The target is an ester cyclase from an Actinomycetota bacterium; the chain shown may be one domain of it. The binder is a nanobody, a single antibody domain that usually grips its target with three loops, CDR1 to CDR3. Residue numbers simply count along each chain as shown, not by an antibody numbering scheme.

Target sequence: MLRGYLACGDAGTLDDLGTWLHDDVVVHPSGGGPPYSGVPEAALTWAEAHEGLGSLRHEVHDVVAQRLPDGDDRVVARVRVSGTHDGAFLGLDPTGRPLAVDQGLFARVSQGRITELWEITDTGQALQQLGVVGVDQPLTPGPRPAGQPEPSEPVESPAATPTEPPDL

Starting design: QVQLVEYGGGSVQAGGYLRLSCVASGSVSRIRFRGWYRQAPGKERELVASIVIGDFIWYADSVKGRFTISRDNAKNTVYLQMNSLKPEDTAVYYCAARYSHLDPKDYWGQGTQVTVSS

Here is the predicted structure of the unmutated complex.
């Protein structure tokens, strides 16, 4: 079920999304955005992902399924999402960097179609790989512009509160 | 930001055809979703056809095989070819546009009446 849905989205054969998604599917996107519903909205999300990430791929690893008391199924998957940041994505102009992050998918399935889907994506890992988040310890050295400040500079100083500048 | 204008509505006999067009102007380059909705008297507005960036096309079951959505990017225009029209297709047809799935605002045309008599 989830494997077929993700293969459909990765292939860009979005005309077939209705095979995997209920017409009234509700999707809870990662990153705190509002839920959205319907096959056209899901297709828009996939199309935007393909616009931002070249060679987009979802690699399914662990799948757990449970029959629910009402006869629906809960399907959970651990997924590896990969691609190249060659378009606008996460509000960022393209960096050209590779991306590979972990995702948890939690689906409710009724009558062979997904009726509700939660996406939990490690967005912090994505931002680090794209060079947006700098940390004291290197996670992955990337092609960074010259002059990036060392993380040792204090940004938590009390001067971040609304106080007068010292040279007023 | 975006203005949408529908053209091509009218009255037709059952089994006939109409072609609607929706011309977009303003900040059109960021549009990711274009769709046709309809609203019959006493009913909720429903999406009947859409085209998404990357040329993904979707149709409601009630119109599959009879309606065709298409676009002309040079004219910023989206079309709805409606064939084999039925009395139940009678509605006000609206075109809509959206920048992103995360944008809470849809842009709408004023609507065009389509009437299919038996």
């Amino acid at each position: 079920m989830l494997r077929g849905y993700l293969a459909c989205g990765d292939a860009g054969t979005l005309d077939d999304l209705g095979t995997w998604l209920h017409d009234d599917v509700v999707v809870h996107p990662s990153g705190g955005g509002p839920p959205y519903s319907g096959v056209p909205e899901a297709a828009l999300t996939w199309a935007e992902a393909h616009e931002g990430l070249g060679s987009l791929r979802h690699e399914v690893h662990d799948v757990v399924a449970q029959r629910l008391p009402d006869g629906d199924d809960r399907v959970v998957a651990r997924v590896r999402v990969s691609g190249t940041h060659d378009g606008a994505f996460l509000g960022l102009d393209p960096t050209g960097r590779p991306l590979a992050v972990d995702q948890g998918l939690f689906a409710r399935v009724s009558q062979g179609r997904i009726t509700e889907l939660w996406e939990i994506t490690d967005t912090g890992q994505a931002l680090q790989q794209l060079g947006v988040v700098g940390v004291d310890q290197p996670l992955t050295p990337g092609p960074r512009p010259a002059g990036q400040p060392e993380p040792s500079e204090p940004v938590e100083s009390p001067a971040a509160t609304p106080t007068e500048p010292p040279d007023l | 930001q975006v203005q949408l204008v529908e053209y091509g509505g009218g009255s037709v006999q059952a089994g006939g055809y109409l072609r609607l067009s929706c011309v977009a102007s303003g900040s059109v380059s960021r549009i990711r979703f274009r769709g046709w909705y309809r609203q019959a008297p006493g009913k909720e507005r429903e999406l009947v056809a859409s085209i998404v960036i990357g040329d993904f096309i979707w149709y409601a079951d009630s119109v599959k095989g009879r309606f065709t959505i298409s676009r002309d990017n040079a004219k910023n225009t989206v079309y709805l070819q409606m064939n084999s029209l039925k009395p139940e297709d009678t509605a006000v047809y609206y075109c809509a546009a959206r920048y992103s799935h995360l944008d809470p605002k849809d842009y709408w045309g004023q609507g065009t009446q389509v009437t299919v008599s038996s």

Every structure and ranking here is a model's prediction, so real binding could turn out differently.

The starting design sits mainly on target helices, where greasy residues such as Leu44 and Pro40 lie among acidic ones such as Glu41, Glu48 and Glu51. In the model, the binder's Arg32 (CDR1) and Arg98 (CDR3) form salt bridges with Glu51 and Glu41. Phe33 and Val52 cover Leu44, Ile53 meets Ala47, Phe56 reaches Leu14, and Trp58 and the framework's Leu47 rest on Pro40, with Trp58 also touching Val39. Ser100 and His101 hydrogen-bond to Glu48, and His101 also covers Leu44 and Thr45. One awkward spot is the binder's Asp61, close to the target's like-charged Asp23.

Each step edits the parent sequence, meaning the best design so far.

### Step 1: R98E

Q: Arg98 sits in CDR3. What happens if its positive side chain becomes the negative one of glutamate?

A: The design ranks far worse, and the parent sequence stays. Arg98 pairs with the target's Glu41; with Glu98 the model finds no placement it trusts. A likely reason is repulsion, since two negative charges would now face each other.

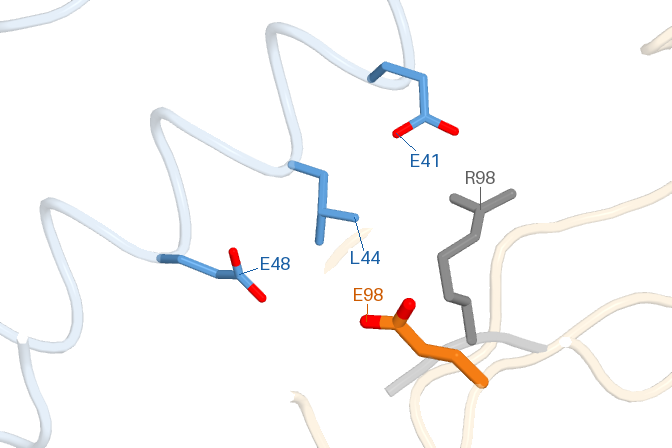
R98E, with the old side chain in gray, the new one in orange and the target's Glu41, Leu44 and Glu48 in blue, the variant laid onto the earlier pose. These views use one predicted model apiece and draw its polar contacts as dashes; the description keeps to bonds found in a majority of the models.

### Step 2: W58M

Q: Trp58, in CDR2, is large and aromatic. Can methionine, greasy but slim and flexible, take its place?

A: This edit ranks far worse and is not kept. Trp58 lies against the target's Val39 and Pro40, and the variant has no dependable pose. Methionine probably offers too little surface to replace the broad ring.

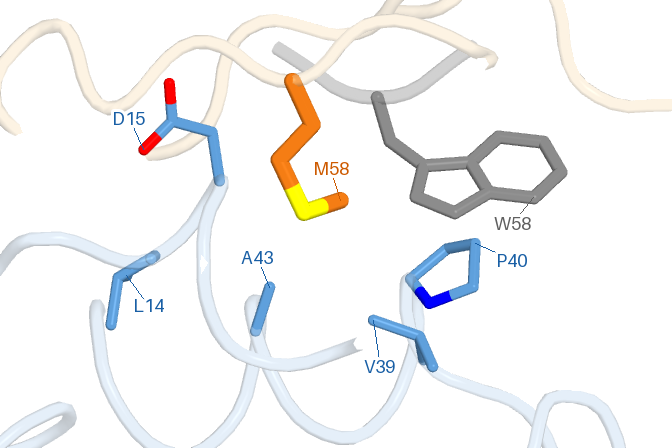
W58M beside the target's Leu14, Asp15, Val39, Pro40 and Ala43.

### Step 3: F56L and S100D

Q: Two edits arrive together: F56L trims an aromatic ring in CDR2, and S100D puts a negative charge in CDR3. How does the pair fare?

A: It ranks far worse, so the parent sequence is unchanged. Phe56 covers the target's Leu14, while Ser100 hydrogen-bonds to Glu48; neither contact can be relied on afterward. An aspartate near Glu48 may well be repelled, but the step cannot say which edit does the harm.

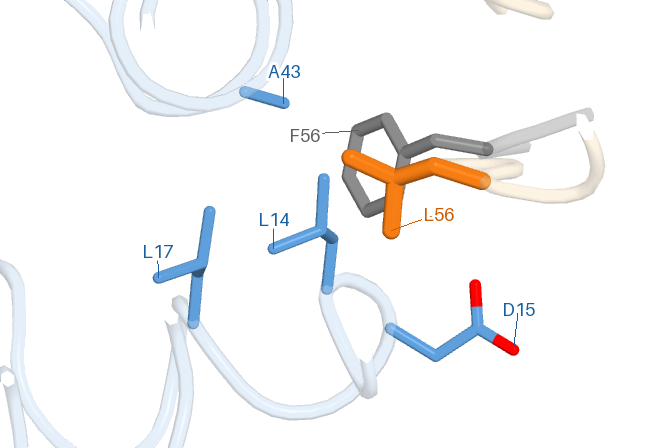
F56L near the target's Leu14, Asp15, Leu17 and Ala43, with the variant laid onto the earlier pose.

### Step 4: R32Q and V52L

Q: R32Q removes a positive charge from CDR1, while V52L slightly enlarges a greasy side chain in CDR2. What does the combination do?

A: It ranks about level with the parent sequence, which is kept. The binder adopts a different pose: Gln32 gives up Arg32's salt bridge with the target's Glu51 and only grazes Ala88, whereas Leu52 spreads from Leu44 to Ala47, Glu48 and Glu51. Perhaps the added greasy contact offsets the lost charge pair, though the edits are not separated.

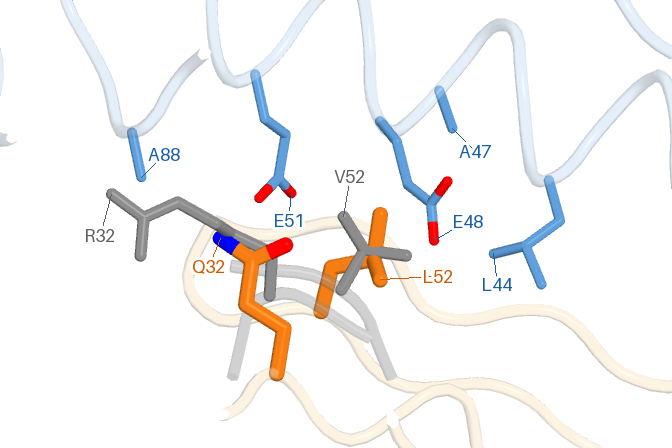
R32Q and V52L near the target's Leu44, Ala47, Glu48, Glu51 and Ala88, with the old binder laid onto the new pose.

### Step 5: S50G

Q: Ser50 is a small CDR2 residue. Does it matter if glycine removes its side chain altogether?

A: The edit ranks worse and is dropped. Ser50 makes only slight contact with the target's Pro40, so the contacts hardly explain the result. One possibility is that glycine makes the loop too flexible; in any case, the predicted pose becomes uncertain.

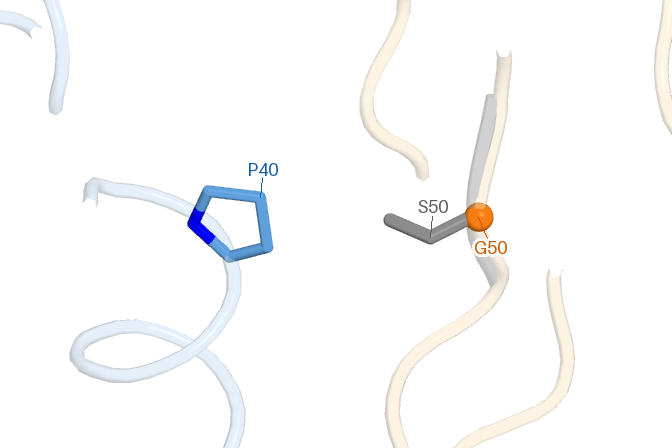
S50G next to the target's Pro40, with the variant laid onto the earlier pose.

### Step 6: F56Y and S100D

Q: S100D returns, now paired with F56Y, which keeps the CDR2 ring and adds a hydroxyl. Does this pairing fare any differently?

A: It ranks worse, and the parent sequence remains. Once more, Phe56's contact with the target's Leu14 and Ser100's hydrogen bond to Glu48 have no reliable replacement. Keeping an aromatic ring at 56 is not enough to rescue the pair, and the negative charge at 100 is a plausible, unproven cause.

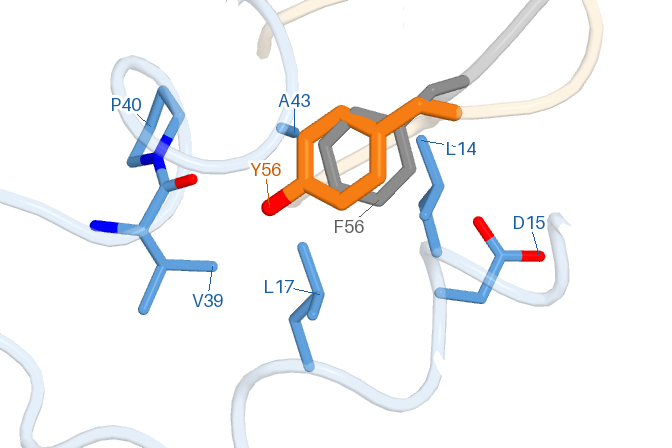
F56Y near the target's Leu14, Asp15, Leu17, Val39, Pro40 and Ala43, with the variant laid onto the earlier pose.

### Step 7: S50K

Q: What if Ser50 grows instead, into a long, positively charged lysine?

A: S50K ranks far worse and is not carried forward. Ser50 just brushes the target's Pro40, and the model cannot place the lysine version with confidence. The long side chain may be too bulky for this spot.

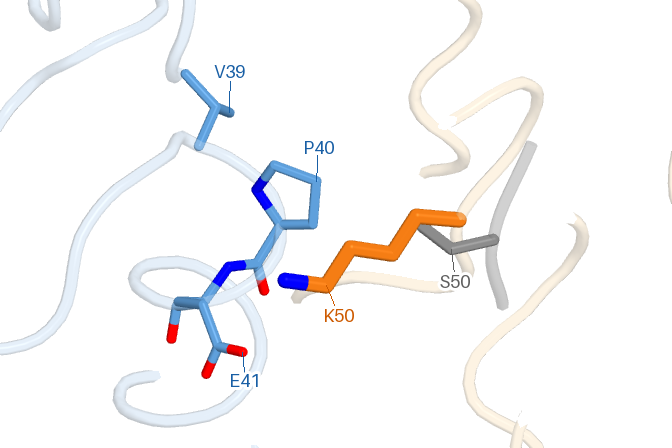
S50K near the target's Val39, Pro40 and Glu41, with the variant laid onto the earlier pose.

### Step 8: H101F

Q: His101, in CDR3, is both aromatic and polar. Is a purely greasy aromatic ring, phenylalanine, a fair exchange?

A: The variant ranks worse, leaving the parent sequence in place. His101 covers the target's Leu44 and Thr45 and hydrogen-bonds to Glu48. Phenylalanine could still cover greasy surface, but its side chain cannot hydrogen-bond like histidine's, which may be why the pose loses its certainty.

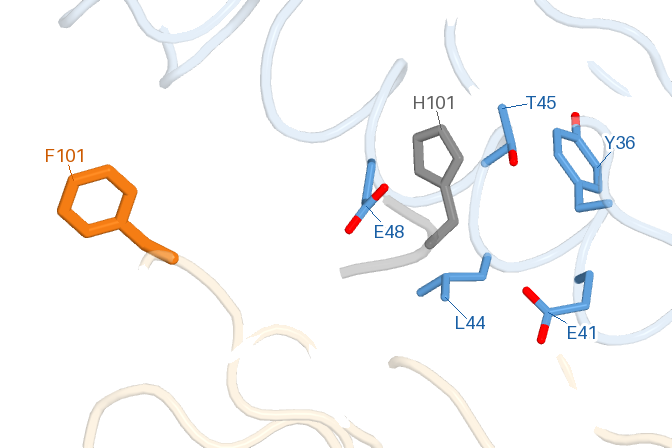
H101F near the target's Tyr36, Glu41, Leu44, Thr45 and Glu48, with the variant laid onto the earlier pose.

### Step 9: S100K

Q: Here Ser100 changes alone, to lysine. Does a positive charge suit this acidic neighborhood?

A: S100K ranks worse and is set aside. Ser100's hydrogen bond to the target's Glu48 gives way to an unsettled prediction. Opposite charges attract, yet that does not save the edit; lysine's much greater length is a possible reason.

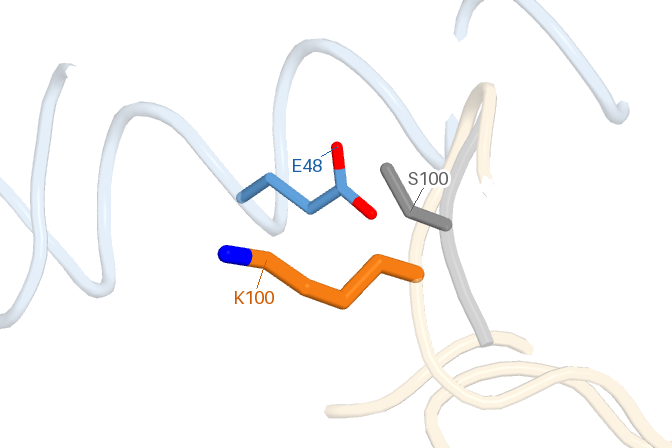
S100K beside the target's Glu48.

### Step 10: R32E

Q: R32E reverses the charge in CDR1. Can the interface absorb it?

A: The edit ranks worse, so Arg32 stays. It forms a salt bridge with the target's Glu51, and no firm pose survives the change. Glutamate would probably be repelled by the acidic residues there.

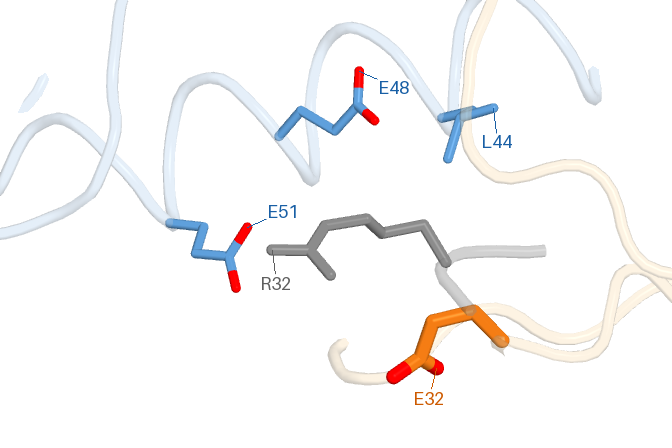
R32E near the target's Leu44, Glu48 and Glu51, with the variant laid onto the earlier pose.

### Step 11: R98N

Q: Asparagine at position 98 is polar but uncharged, and shorter than arginine. Is polarity sufficient?

A: R98N ranks worse and is rejected. Arg98's salt bridge with the target's Glu41 needs a positive charge, which asparagine lacks. That loss is a likely reason the modelled placement becomes doubtful.

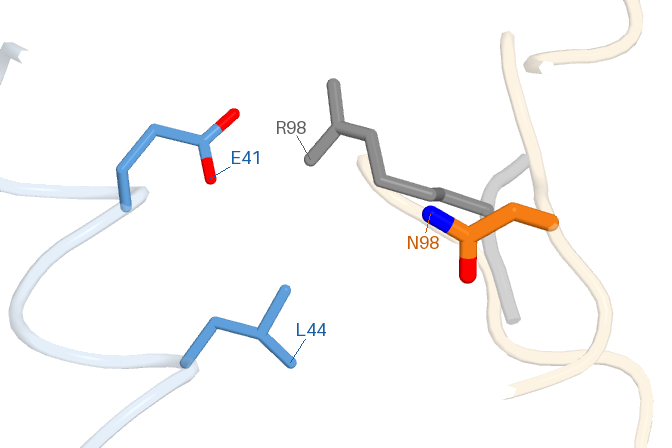
R98N near the target's Glu41 and Leu44, with the variant laid onto the earlier pose.

### Step 12: F33L

Q: Phe33, in CDR1, is greasy and aromatic. What if it becomes leucine, still greasy but smaller and without a ring?

A: The design ranks better, and F33L joins the parent sequence. Phe33 covers the target's Leu44; Leu33 touches Pro40 and Glu41 as well. Elsewhere, Arg32 adds a salt bridge with Glu48, and Ser50 and Val52 now rest on Pro40, although Ile53 loses Ala47. The smaller side chain may let the surfaces fit more closely.

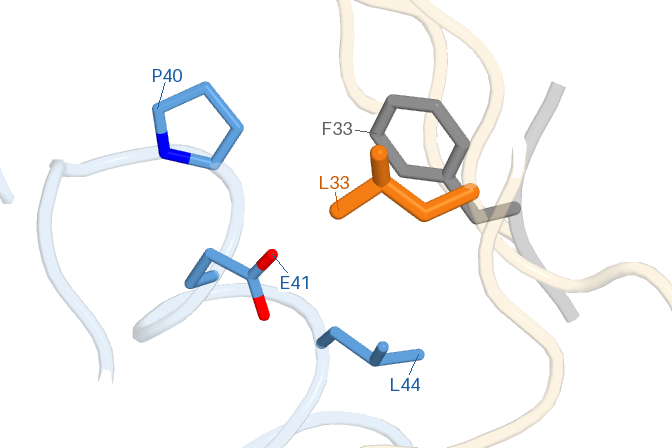
F33L beside the target's Pro40, Glu41 and Leu44.

### Step 13: H101R

Q: In the new parent sequence, His101 becomes arginine, gaining length and a firm positive charge but losing its ring. Does that help?

A: It ranks worse, and His101 is retained. The histidine lies against the target's Leu44, Thr45 and Glu48, and both its backbone and its side chain hydrogen-bond to Glu48. With arginine the model has no clear answer; the longer side chain may not fit where the compact ring does.

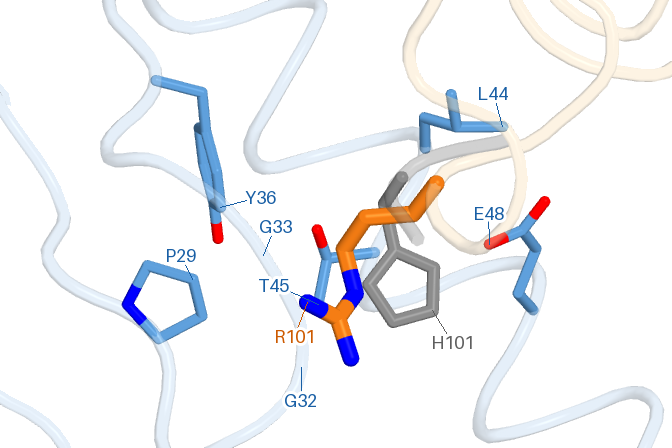
H101R near the target's Pro29, Gly32, Gly33, Tyr36, Leu44, Thr45 and Glu48.

### Step 14: L33P

Q: Leu33 now changes to proline, another greasy residue but a rigid one. Can it do the same job?

A: L33P ranks far worse and is discarded. Leu33 touches the target's Pro40, Glu41 and Leu44, and none of this is dependably kept. Proline restricts the backbone, which may disturb the shape of CDR1.

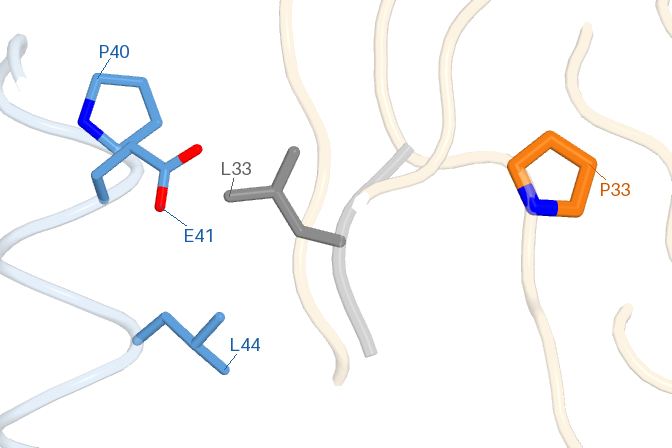
L33P near the target's Pro40, Glu41 and Leu44, with the variant laid onto the earlier pose.

### Step 15: R98I

Q: Could greasy isoleucine serve at position 98?

A: It ranks far worse, and the parent sequence holds. Arg98 both lies against the target's Glu41 and pairs with its charge. Isoleucine can offer bulk but no charge, a probable reason for the unreliable pose.

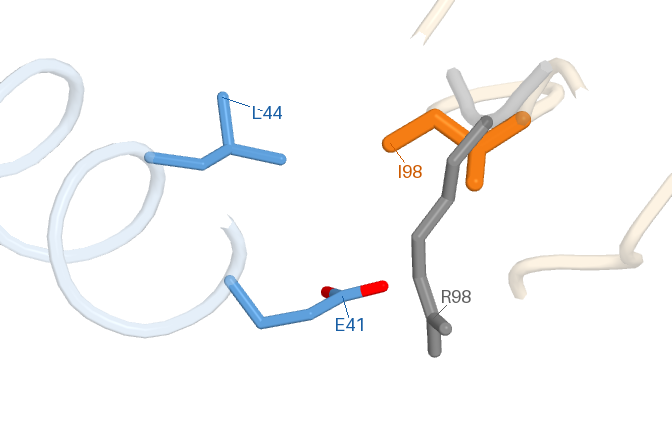
R98I near the target's Glu41 and Leu44, with the variant laid onto the earlier pose.

### Step 16: R98K

Q: Lysine keeps the positive charge at 98 but carries it on a slimmer side chain. Is it a fair substitute for arginine?

A: This version ranks better and becomes the parent sequence. The contacts alone would not suggest it: the pose shifts, Lys98 only lightly meets the target's Glu41 and Leu44, the clear salt bridge is gone, and Arg32 no longer covers Leu44. Keeping a positive charge near Glu41 fits the result, but why lysine surpasses arginine stays unexplained.

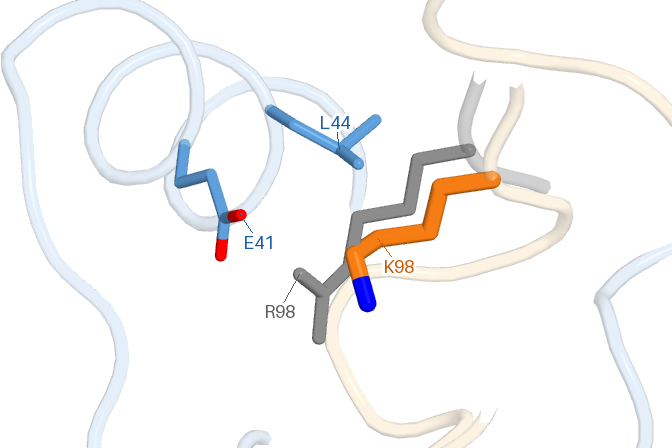
R98K beside the target's Glu41 and Leu44.

### Step 17: R34Y and D106I

Q: R34Y swaps a charge for an aromatic ring in CDR1, and D106I swaps a negative charge for a greasy side chain in CDR3. What do they do together?

A: The pair ranks far better, and both edits are carried forward. Neither residue at 34 holds a steady target contact. Asp106 sits near the like-charged Glu41 of the target, while Ile106 touches nothing there steadily. Relief from that repulsion may contribute, but the pose also shifts, and the contacts do not explain so large a gain or divide it between the edits.

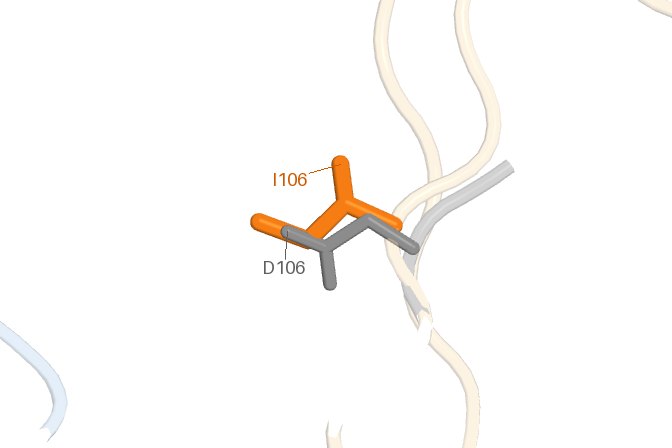
D106I, where no target residue is close enough to be drawn.

### Step 18: R32A and F56M

Q: R32A cuts a long charged side chain down to a stub, and F56M replaces a ring with a flexible chain. Can the parent sequence take both?

A: The double edit ranks far worse and is not kept. Arg32 bridges to the target's Glu48 and Glu51, and Phe56 covers Leu14; afterward neither region has a trustworthy pose. Losing the positive charge is a likely contributor, though the two effects cannot be told apart.

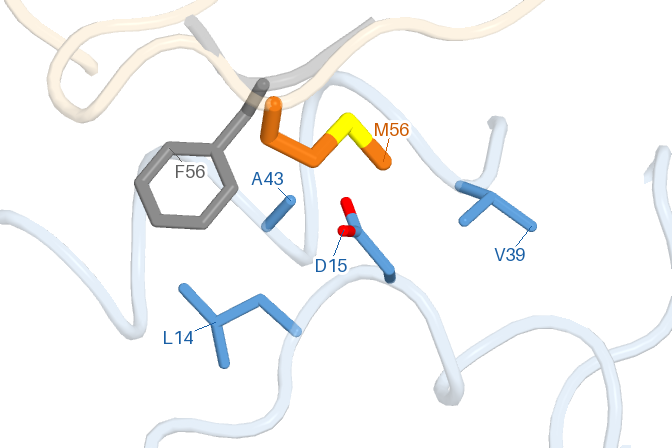
F56M near the target's Leu14, Asp15, Val39 and Ala43.

### The overall best design

The best design is the parent sequence from step 17, carrying F33L, R98K, R34Y and D106I. It ranks far better than the starting design, and its modelled interface is confident.

Final design: QVQLVEYGGGSVQAGGYLRLSCVASGSVSRIRLYGWYRQAPGKERELVASIVIGDFIWYADSVKGRFTISRDNAKNTVYLQMNSLKPEDTAVYYCAAKYSHLDPKIYWGQGTQVTVSS

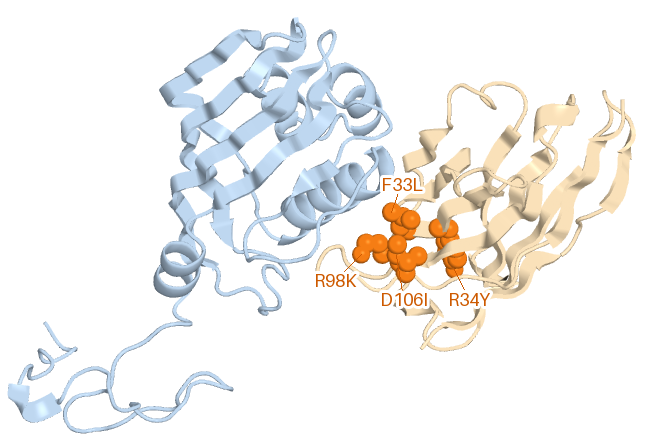
The whole final complex, with the target in pale blue, the binder in pale orange and the side chains that differ from the start as orange spheres.

### What this target wants from a binder

The predictions favor a binder that pairs greasy contacts with well-placed positive charge. At 98, facing the target's Glu41, lysine ranks above arginine, while negative, neutral polar and greasy replacements all fall behind. At 32, near Glu48 and Glu51, arginine is the safest choice: glutamate ranks worse, and glutamine holds level only alongside V52L in a different pose.

Around Pro40 and Leu44, position 33 favors leucine over phenylalanine and rejects proline. Trp58 looks valuable for its broad ring against Val39 and Pro40. Phe56, over Leu14, is best kept, though it was only ever changed alongside another residue.

Near Glu48, position 101 favors histidine, which combines a ring with polarity; neither phenylalanine nor arginine replaces it. Position 100 favors small, uncharged serine: lysine ranks worse alone, and aspartate appears only in losing pairs. Serine also suits position 50, by Pro40, better than glycine or lysine.

Above all, avoid adding negative charge against this acidic surface. Removing Asp106 fits that advice, but its share of the gain is unresolved because R34Y came with it. The binder's Asp61, still close to the target's Asp23, remains an untested question.